Side-chain chemistry of a nanobody against a DUF5655 domain-containing protein

The site on this DUF5655 domain-containing protein poses a problem of mixed chemistry. Its helical portion sets acidic and basic side chains around small hydrophobic groups, while the adjoining strands and loops expose glycine-rich backbone and further carboxylates. A binder must cover the nonpolar surface while accommodating charges of both signs.

The target sequence is: MSEELSDFFALPPFKADEALVKLRRDLRELKPLAEKGTGELVRFEWKGLPVIELSLQAGDKPALAVSLAKKPSQRPDWLKQTLSSSADVRKWLDELKRSLKRWDDED

The starting binder, a 114-residue nanobody, is: QVQLVESGGGLVQVGGSLRLSCVVSGSISSFTLMGWYRQAPGKRREMVADIFSSGKTNYAGSVKGRFTISRDNAKKTSYLQMNNVKPEDTGVYYCRLLDDEIYWGQGTQVTVSS

Predicted complex (target, then binder):
């Protein structure tokens, strides 16, 4: 395989810390989500119920650890993922928006 | 108005030591990740070290074992202890804070001479 072709098609490195800042901004704009807590674990609630958790994954490979509630409750069942690319973040955001629509429809 | 103020830069001889400090002022919420980056002339800015509020650290391979990052959360300060410096450590060193936003200091020059 040609080394020049792999360089030409190389994706930019995933900057998980920058992605976290952008993701938090995006989530703050999605009503009725409310950001809660401080420190290394970022949390969002939907109408007072925990539905999102985000953190930078520790170690030598930058990633976002994210959790999305299957449905809002005081102790939800979590869908846990590791996001390692901008495409992963976009896909996760799409799933979240579908969840928000579903929860709003059922409320 | 979060501001990051670096200090401690200057001239240092090959094999010597230098300690950089970065003081954060203003209202900060999470104080999650502090780091040091550097830029040599004609090169891109590169990560040197970072440290989470938990104390977990990461280092660039080129400085591992020679540089140590630490932080004092009460003083809102990070430190970069540079030991056994080499000519390739010459550059402008920037403090970086990940809080609600990403903030940068103005930079402090480190020059390693023989």

Numbering is sequential along each chain and follows no antibody scheme. All structures and binding outcomes here are computed predictions, not measurements. Each variant is made from, and compared with, the best design so far, called the incumbent; all changes are to the binder.

1. In the K56T/L98V variant, predicted recognition of the target is about equal to that of the starting design. CDR2 position 56 only grazes target A58 with either side chain. In CDR3, L98 brushes target D17, V21 and L56, whereas valine packs against D17 in a shifted pose. Neither change is kept.

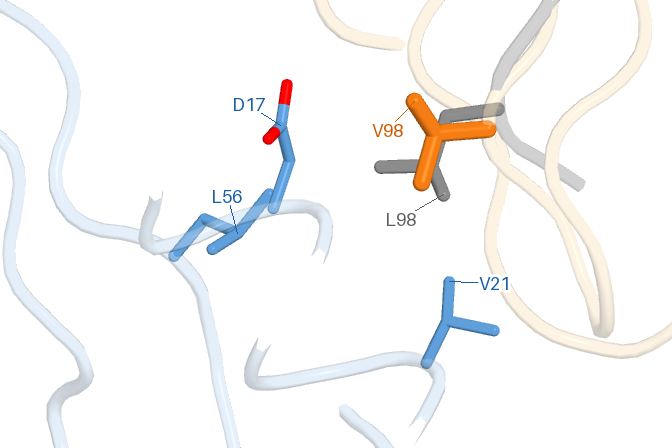
L98V near target D17, V21 and L56, with the old side chain gray, the new one orange and target residues blue. In every panel, a dashed line is a polar contact in that particular model; the text goes by what most predictions agree on, which may be fewer bonds.

2. Predicted binding under T32I is improved. Both side chains at this CDR1 position rest against target E40, so the partner is unchanged. Replacing a hydroxyl with hydrocarbon plausibly covers the aliphatic stem of the glutamate better. The variant becomes the incumbent.

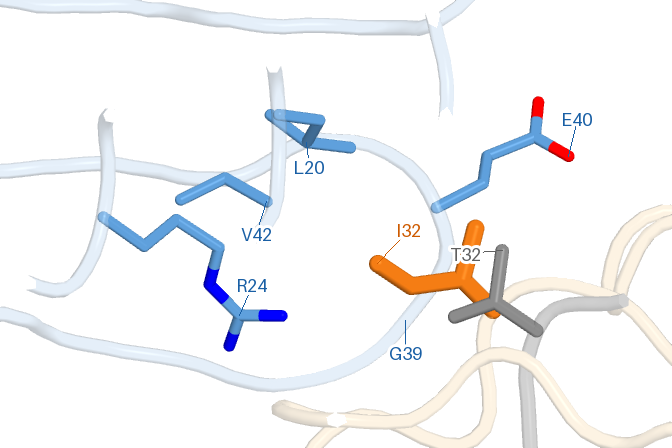
T32I with target L20, R24, G39, E40 and V42.

3. F52E likely makes the nanobody a looser binder. The CDR2 phenylalanine lies against target E40, L56 and A58; glutamate merely skims A58, and binder S54 loses its hydrogen bonds to E40. Removing a broad nonpolar face and placing an acid near another acid probably both contribute. F52 stays.

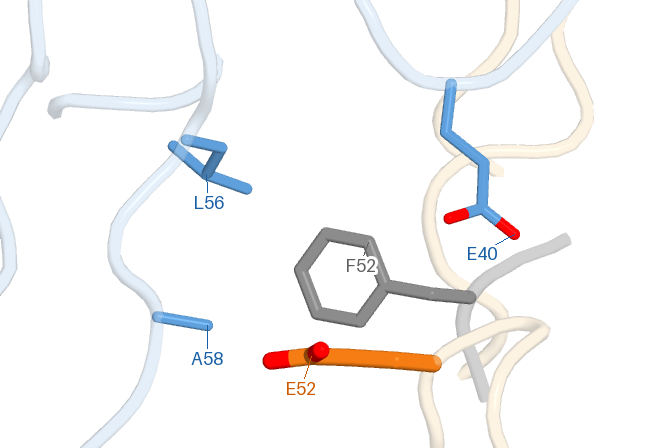
F52E with target E40, L56 and A58.

4. Two changes are made together, S53A/D100R, and the predicted outcome is an improvement. CDR2 S53 has little contact with target E40 in the incumbent, whereas alanine hydrogen-bonds to it through the backbone. CDR3 D100, salt-bridged to target R24 and R28 at the start, by now only grazes them. Arginine packs against both, despite the like charge close to R28. Both changes are carried forward, though their contributions cannot be separated.

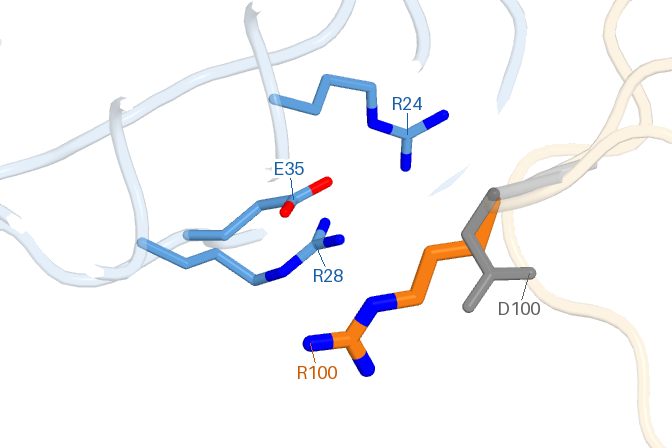
D100R with target R24, R28 and E35.

5. Variant I32Y/A53K is predicted to be affinity-lowering. Tyrosine reaches beyond target E40 to L20, G39, V42 and L56, and hydrogen-bonds to the backbone of E40 and L56. Lysine, however, gives up the backbone bond of A53 and only brushes target T38 and G39. Binder L98 gains packing on target V21, but S30, F52 and S54 all lose interactions. The added bulk may displace the neighbouring loops, and the pair is discarded.

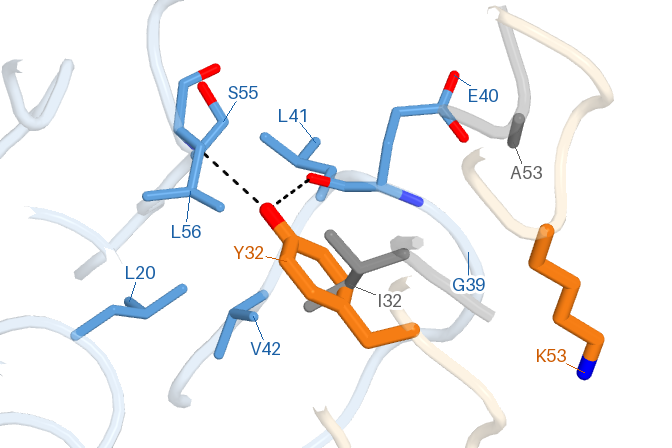
I32Y/A53K with target L20, G39, E40, V42 and L56.

6. In the E101D/I102T variant, predicted recognition is far poorer than in the incumbent. In CDR3, E101 forms salt bridges with target R25 and R28, and I102 packs on E18 and V21. The variant cannot be placed reliably on the target. Aspartate may be too short and threonine too small and polar, but either could be responsible. Neither is retained.

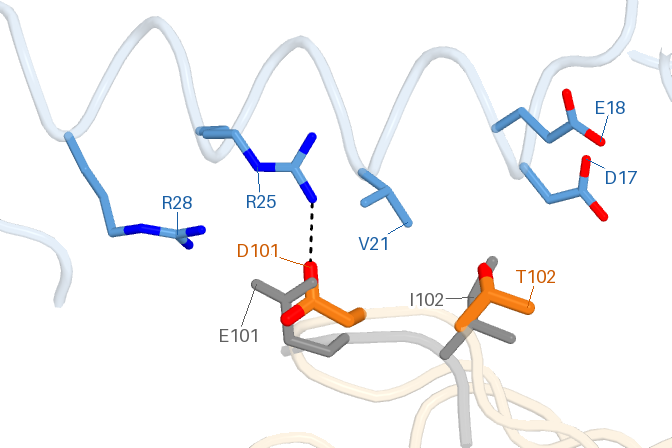
E101D/I102T with target E18, V21, R25 and R28.

7. Predicted binding under F52L is impaired. Leucine keeps only a marginal contact with target E40, where phenylalanine spans E40, L56 and A58. Since both leucine and glutamate fall short, hydrophobicity alone seems insufficient, and the ring's size and flatness probably matter. The incumbent stands.

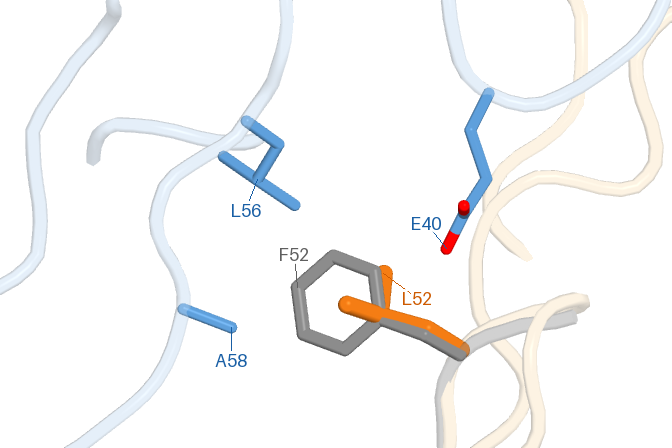
F52L with target E40, L56 and A58.

8. L98R likely makes the nanobody a far looser binder. Leucine packs on target D17, but with arginine no dependable pose emerges. Although an aspartate might seem to invite a cation, target L20, V21 and L56 are also close, and a long charged group may fit poorly among them. L98 is retained.

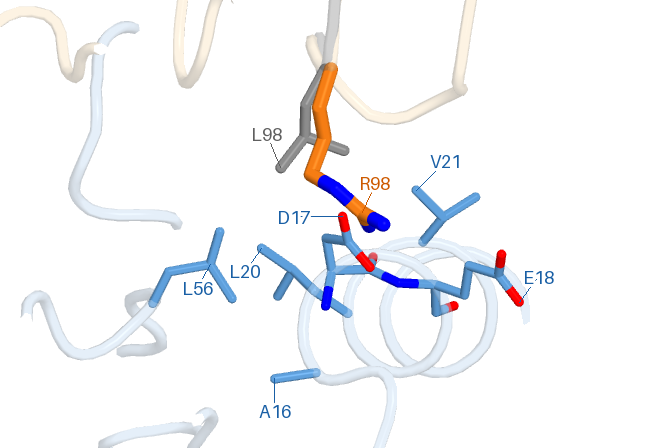
L98R laid onto the earlier design's pose, with target D17, L20, V21 and L56.

9. CDR1 is changed by S30G/L33E, and the predicted outcome is a steep decline, with no credible binding pose. Glycine removes the hydroxyl of S30, which hydrogen-bonds to target R24, and may loosen the loop. Glutamate introduces charge where L33 lightly touches target L56. The effects are not separable, and both changes are dropped.

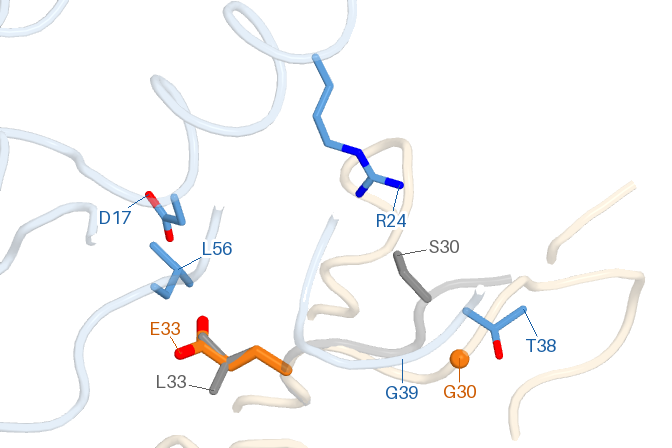
S30G/L33E laid onto the earlier design's pose, with target D17, R24 and L56.

10. Variant R96Y/R100Q is predicted to be strongly affinity-lowering, and its placement is uncertain. Tyrosine cannot reproduce the salt bridge from CDR3 R96 to target D17, while glutamine replaces an arginine packed against target R24 and R28. Any relief of like-charge repulsion appears insufficient to offset the losses. Both binder arginines stay.

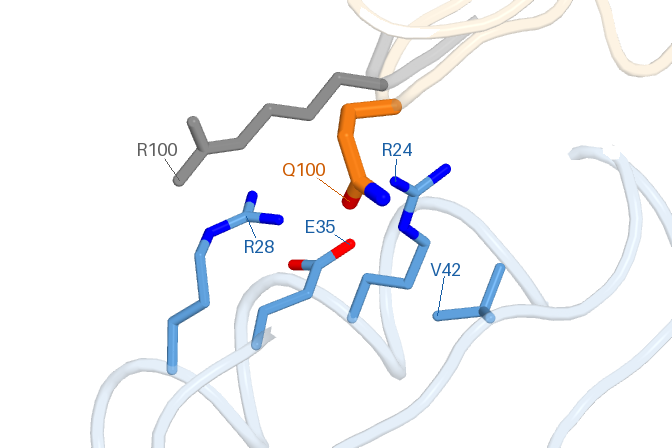
R100Q laid onto the earlier design's pose, with target R24, R28 and E35.

11. In the S30Q variant, predicted recognition is improved over the incumbent. Serine hydrogen-bonds to target R24; the longer glutamine instead packs on G37 and T38 and bonds to the backbone of G39 and L41. An amide both donates and accepts hydrogen bonds, which plausibly suits this exposed main chain. Binder A53 also gains packing on target G39, while R100 loses its packing on R24. The change is adopted.

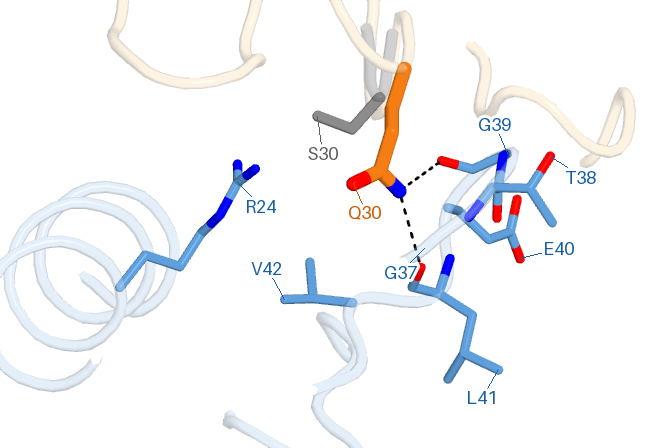
S30Q with target R24, G37, T38, G39 and L41.

12. Predicted binding under R100Q/I102Q is severely impaired, and no convincing pose is found. In the incumbent, R100 packs on target R28 and now forms a salt bridge with E35, while I102 covers D17, E18 and V21. The glutamines remove a positive charge and a hydrophobic contact at once, so neither can be singled out. The incumbent is unchanged.

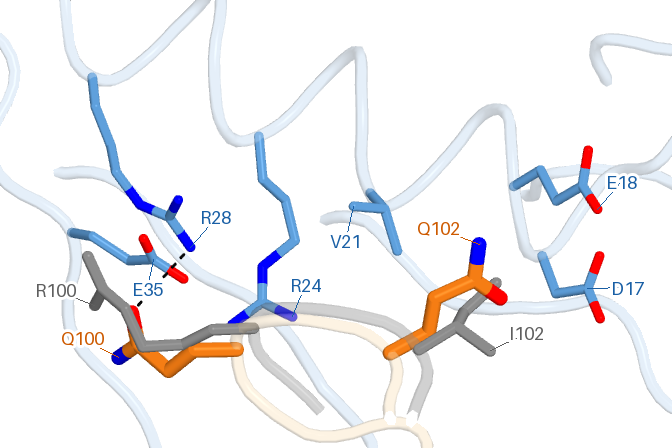
R100Q/I102Q with target D17, E18, V21, R28 and E35.

13. F31Q/K56R likely makes the nanobody a tighter binder. CDR1 position 31 has no persistent target contact before or after, and arginine at 56 only grazes target L56, where lysine made no stable contact. These contacts do not explain the gain. Both changes enter the incumbent.

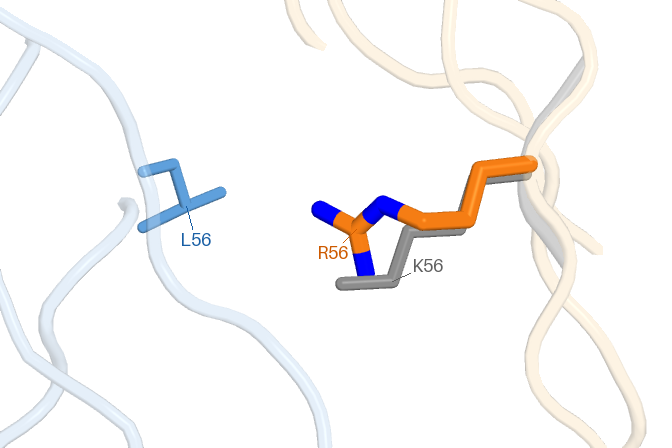
K56R with target L56.

14. A single change is made, I102Q, and the predicted outcome is a large decline. Isoleucine packs against target E18 and V21, which glutamine scarcely reaches. Binder R56 gains packing on target A58 and L98 on V21, but F52 loses A58 and S54 loses its backbone bond to E40. Together with the earlier polar replacements, this isolated change suggests that position 102 needs a hydrophobic side chain. I102 stays.

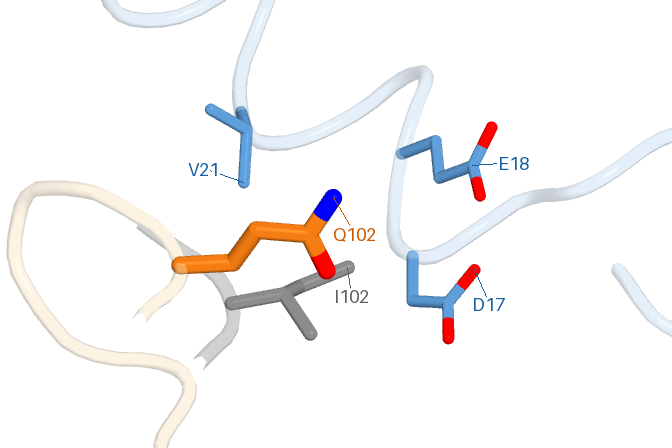
I102Q with target D17, E18 and V21.

15. Variant F52M/L98D is predicted to be strongly affinity-lowering and yields no trustworthy pose. Flexible methionine replaces the ring that lies on target E40, L56 and A58. Aspartate puts an acid near target D17, where leucine also brushes L20, V21 and L56. Either could be costly, consistent with earlier losses from ring removal at 52 and charge at 98. Neither is kept.

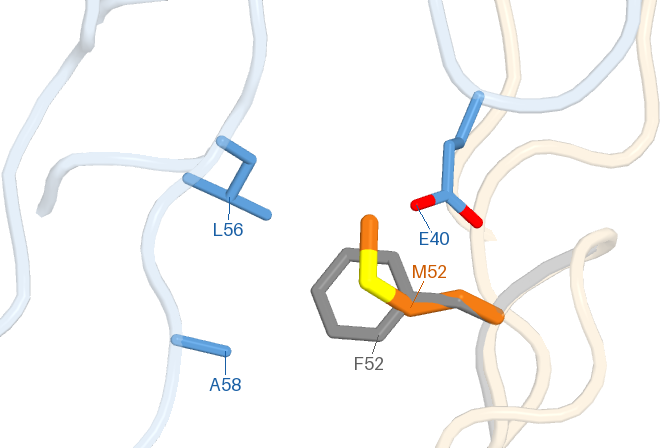
F52M laid onto the earlier design's pose, with target E40, L56 and A58.

16. In the N58D variant, predicted recognition is far poorer than in the incumbent. The CDR2 asparagine lightly touches target A58 and G59, whereas aspartate hydrogen-bonds to the G59 backbone. That added bond does not account for the loss; desolvating a new charge is one possible cost. N58 is retained.

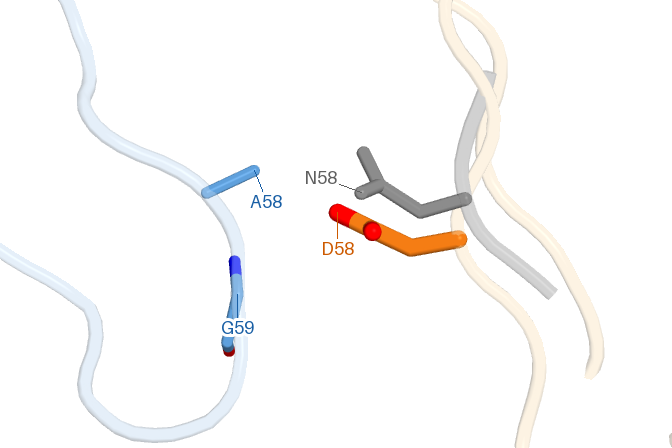
N58D with target A58 and G59.

The best design overall is that of variant 13, which carries S30Q/F31Q/T32I/S53A/K56R/D100R. It is predicted to bind far better than the starting nanobody, with a confidently modelled interface.

Its sequence is: QVQLVESGGGLVQVGGSLRLSCVVSGSISQQILMGWYRQAPGKRREMVADIFASGRTNYAGSVKGRFTISRDNAKKTSYLQMNNVKPEDTGVYYCRLLDREIYWGQGTQVTVSS

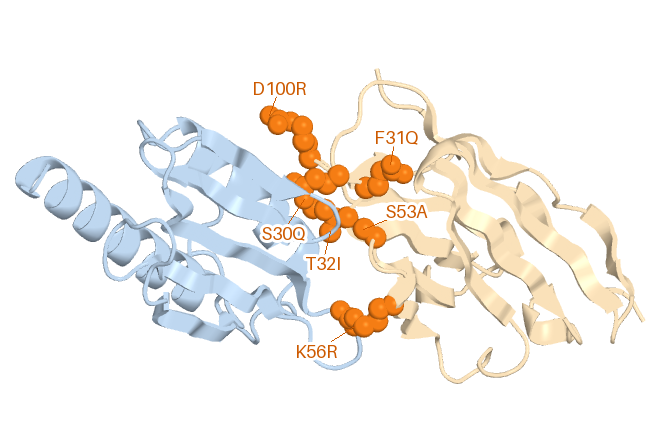
The final complex, with the target pale blue, the binder pale orange and side chains that differ from the start as orange spheres.

On the target's strands and loops, the predictions favor a binder that surrounds E40, with isoleucine at 32, phenylalanine at 52, and hydrogen bonds from small residues at 53 and 54. Glutamine at 30 engages the nearby backbone. On the helical side, they favor hydrophobic I102 over target V21 and an uncharged aliphatic residue at 98. The modelled interface also pairs binder R96 with target D17, E101 with R25 and R100 with E35, and bonds the D99 backbone to R24, although none of these positions was changed alone.

The predictions disfavor removing the ring at 52, making 102 polar, charging 98 and placing an acid at 58. Enlarging 32 and 53 together is also unfavorable, as are the paired changes that shorten E101, remove the CDR3 arginines or put an acid at 33. New contacts seem to help only when the existing arrangement around target E40 and V21 survives.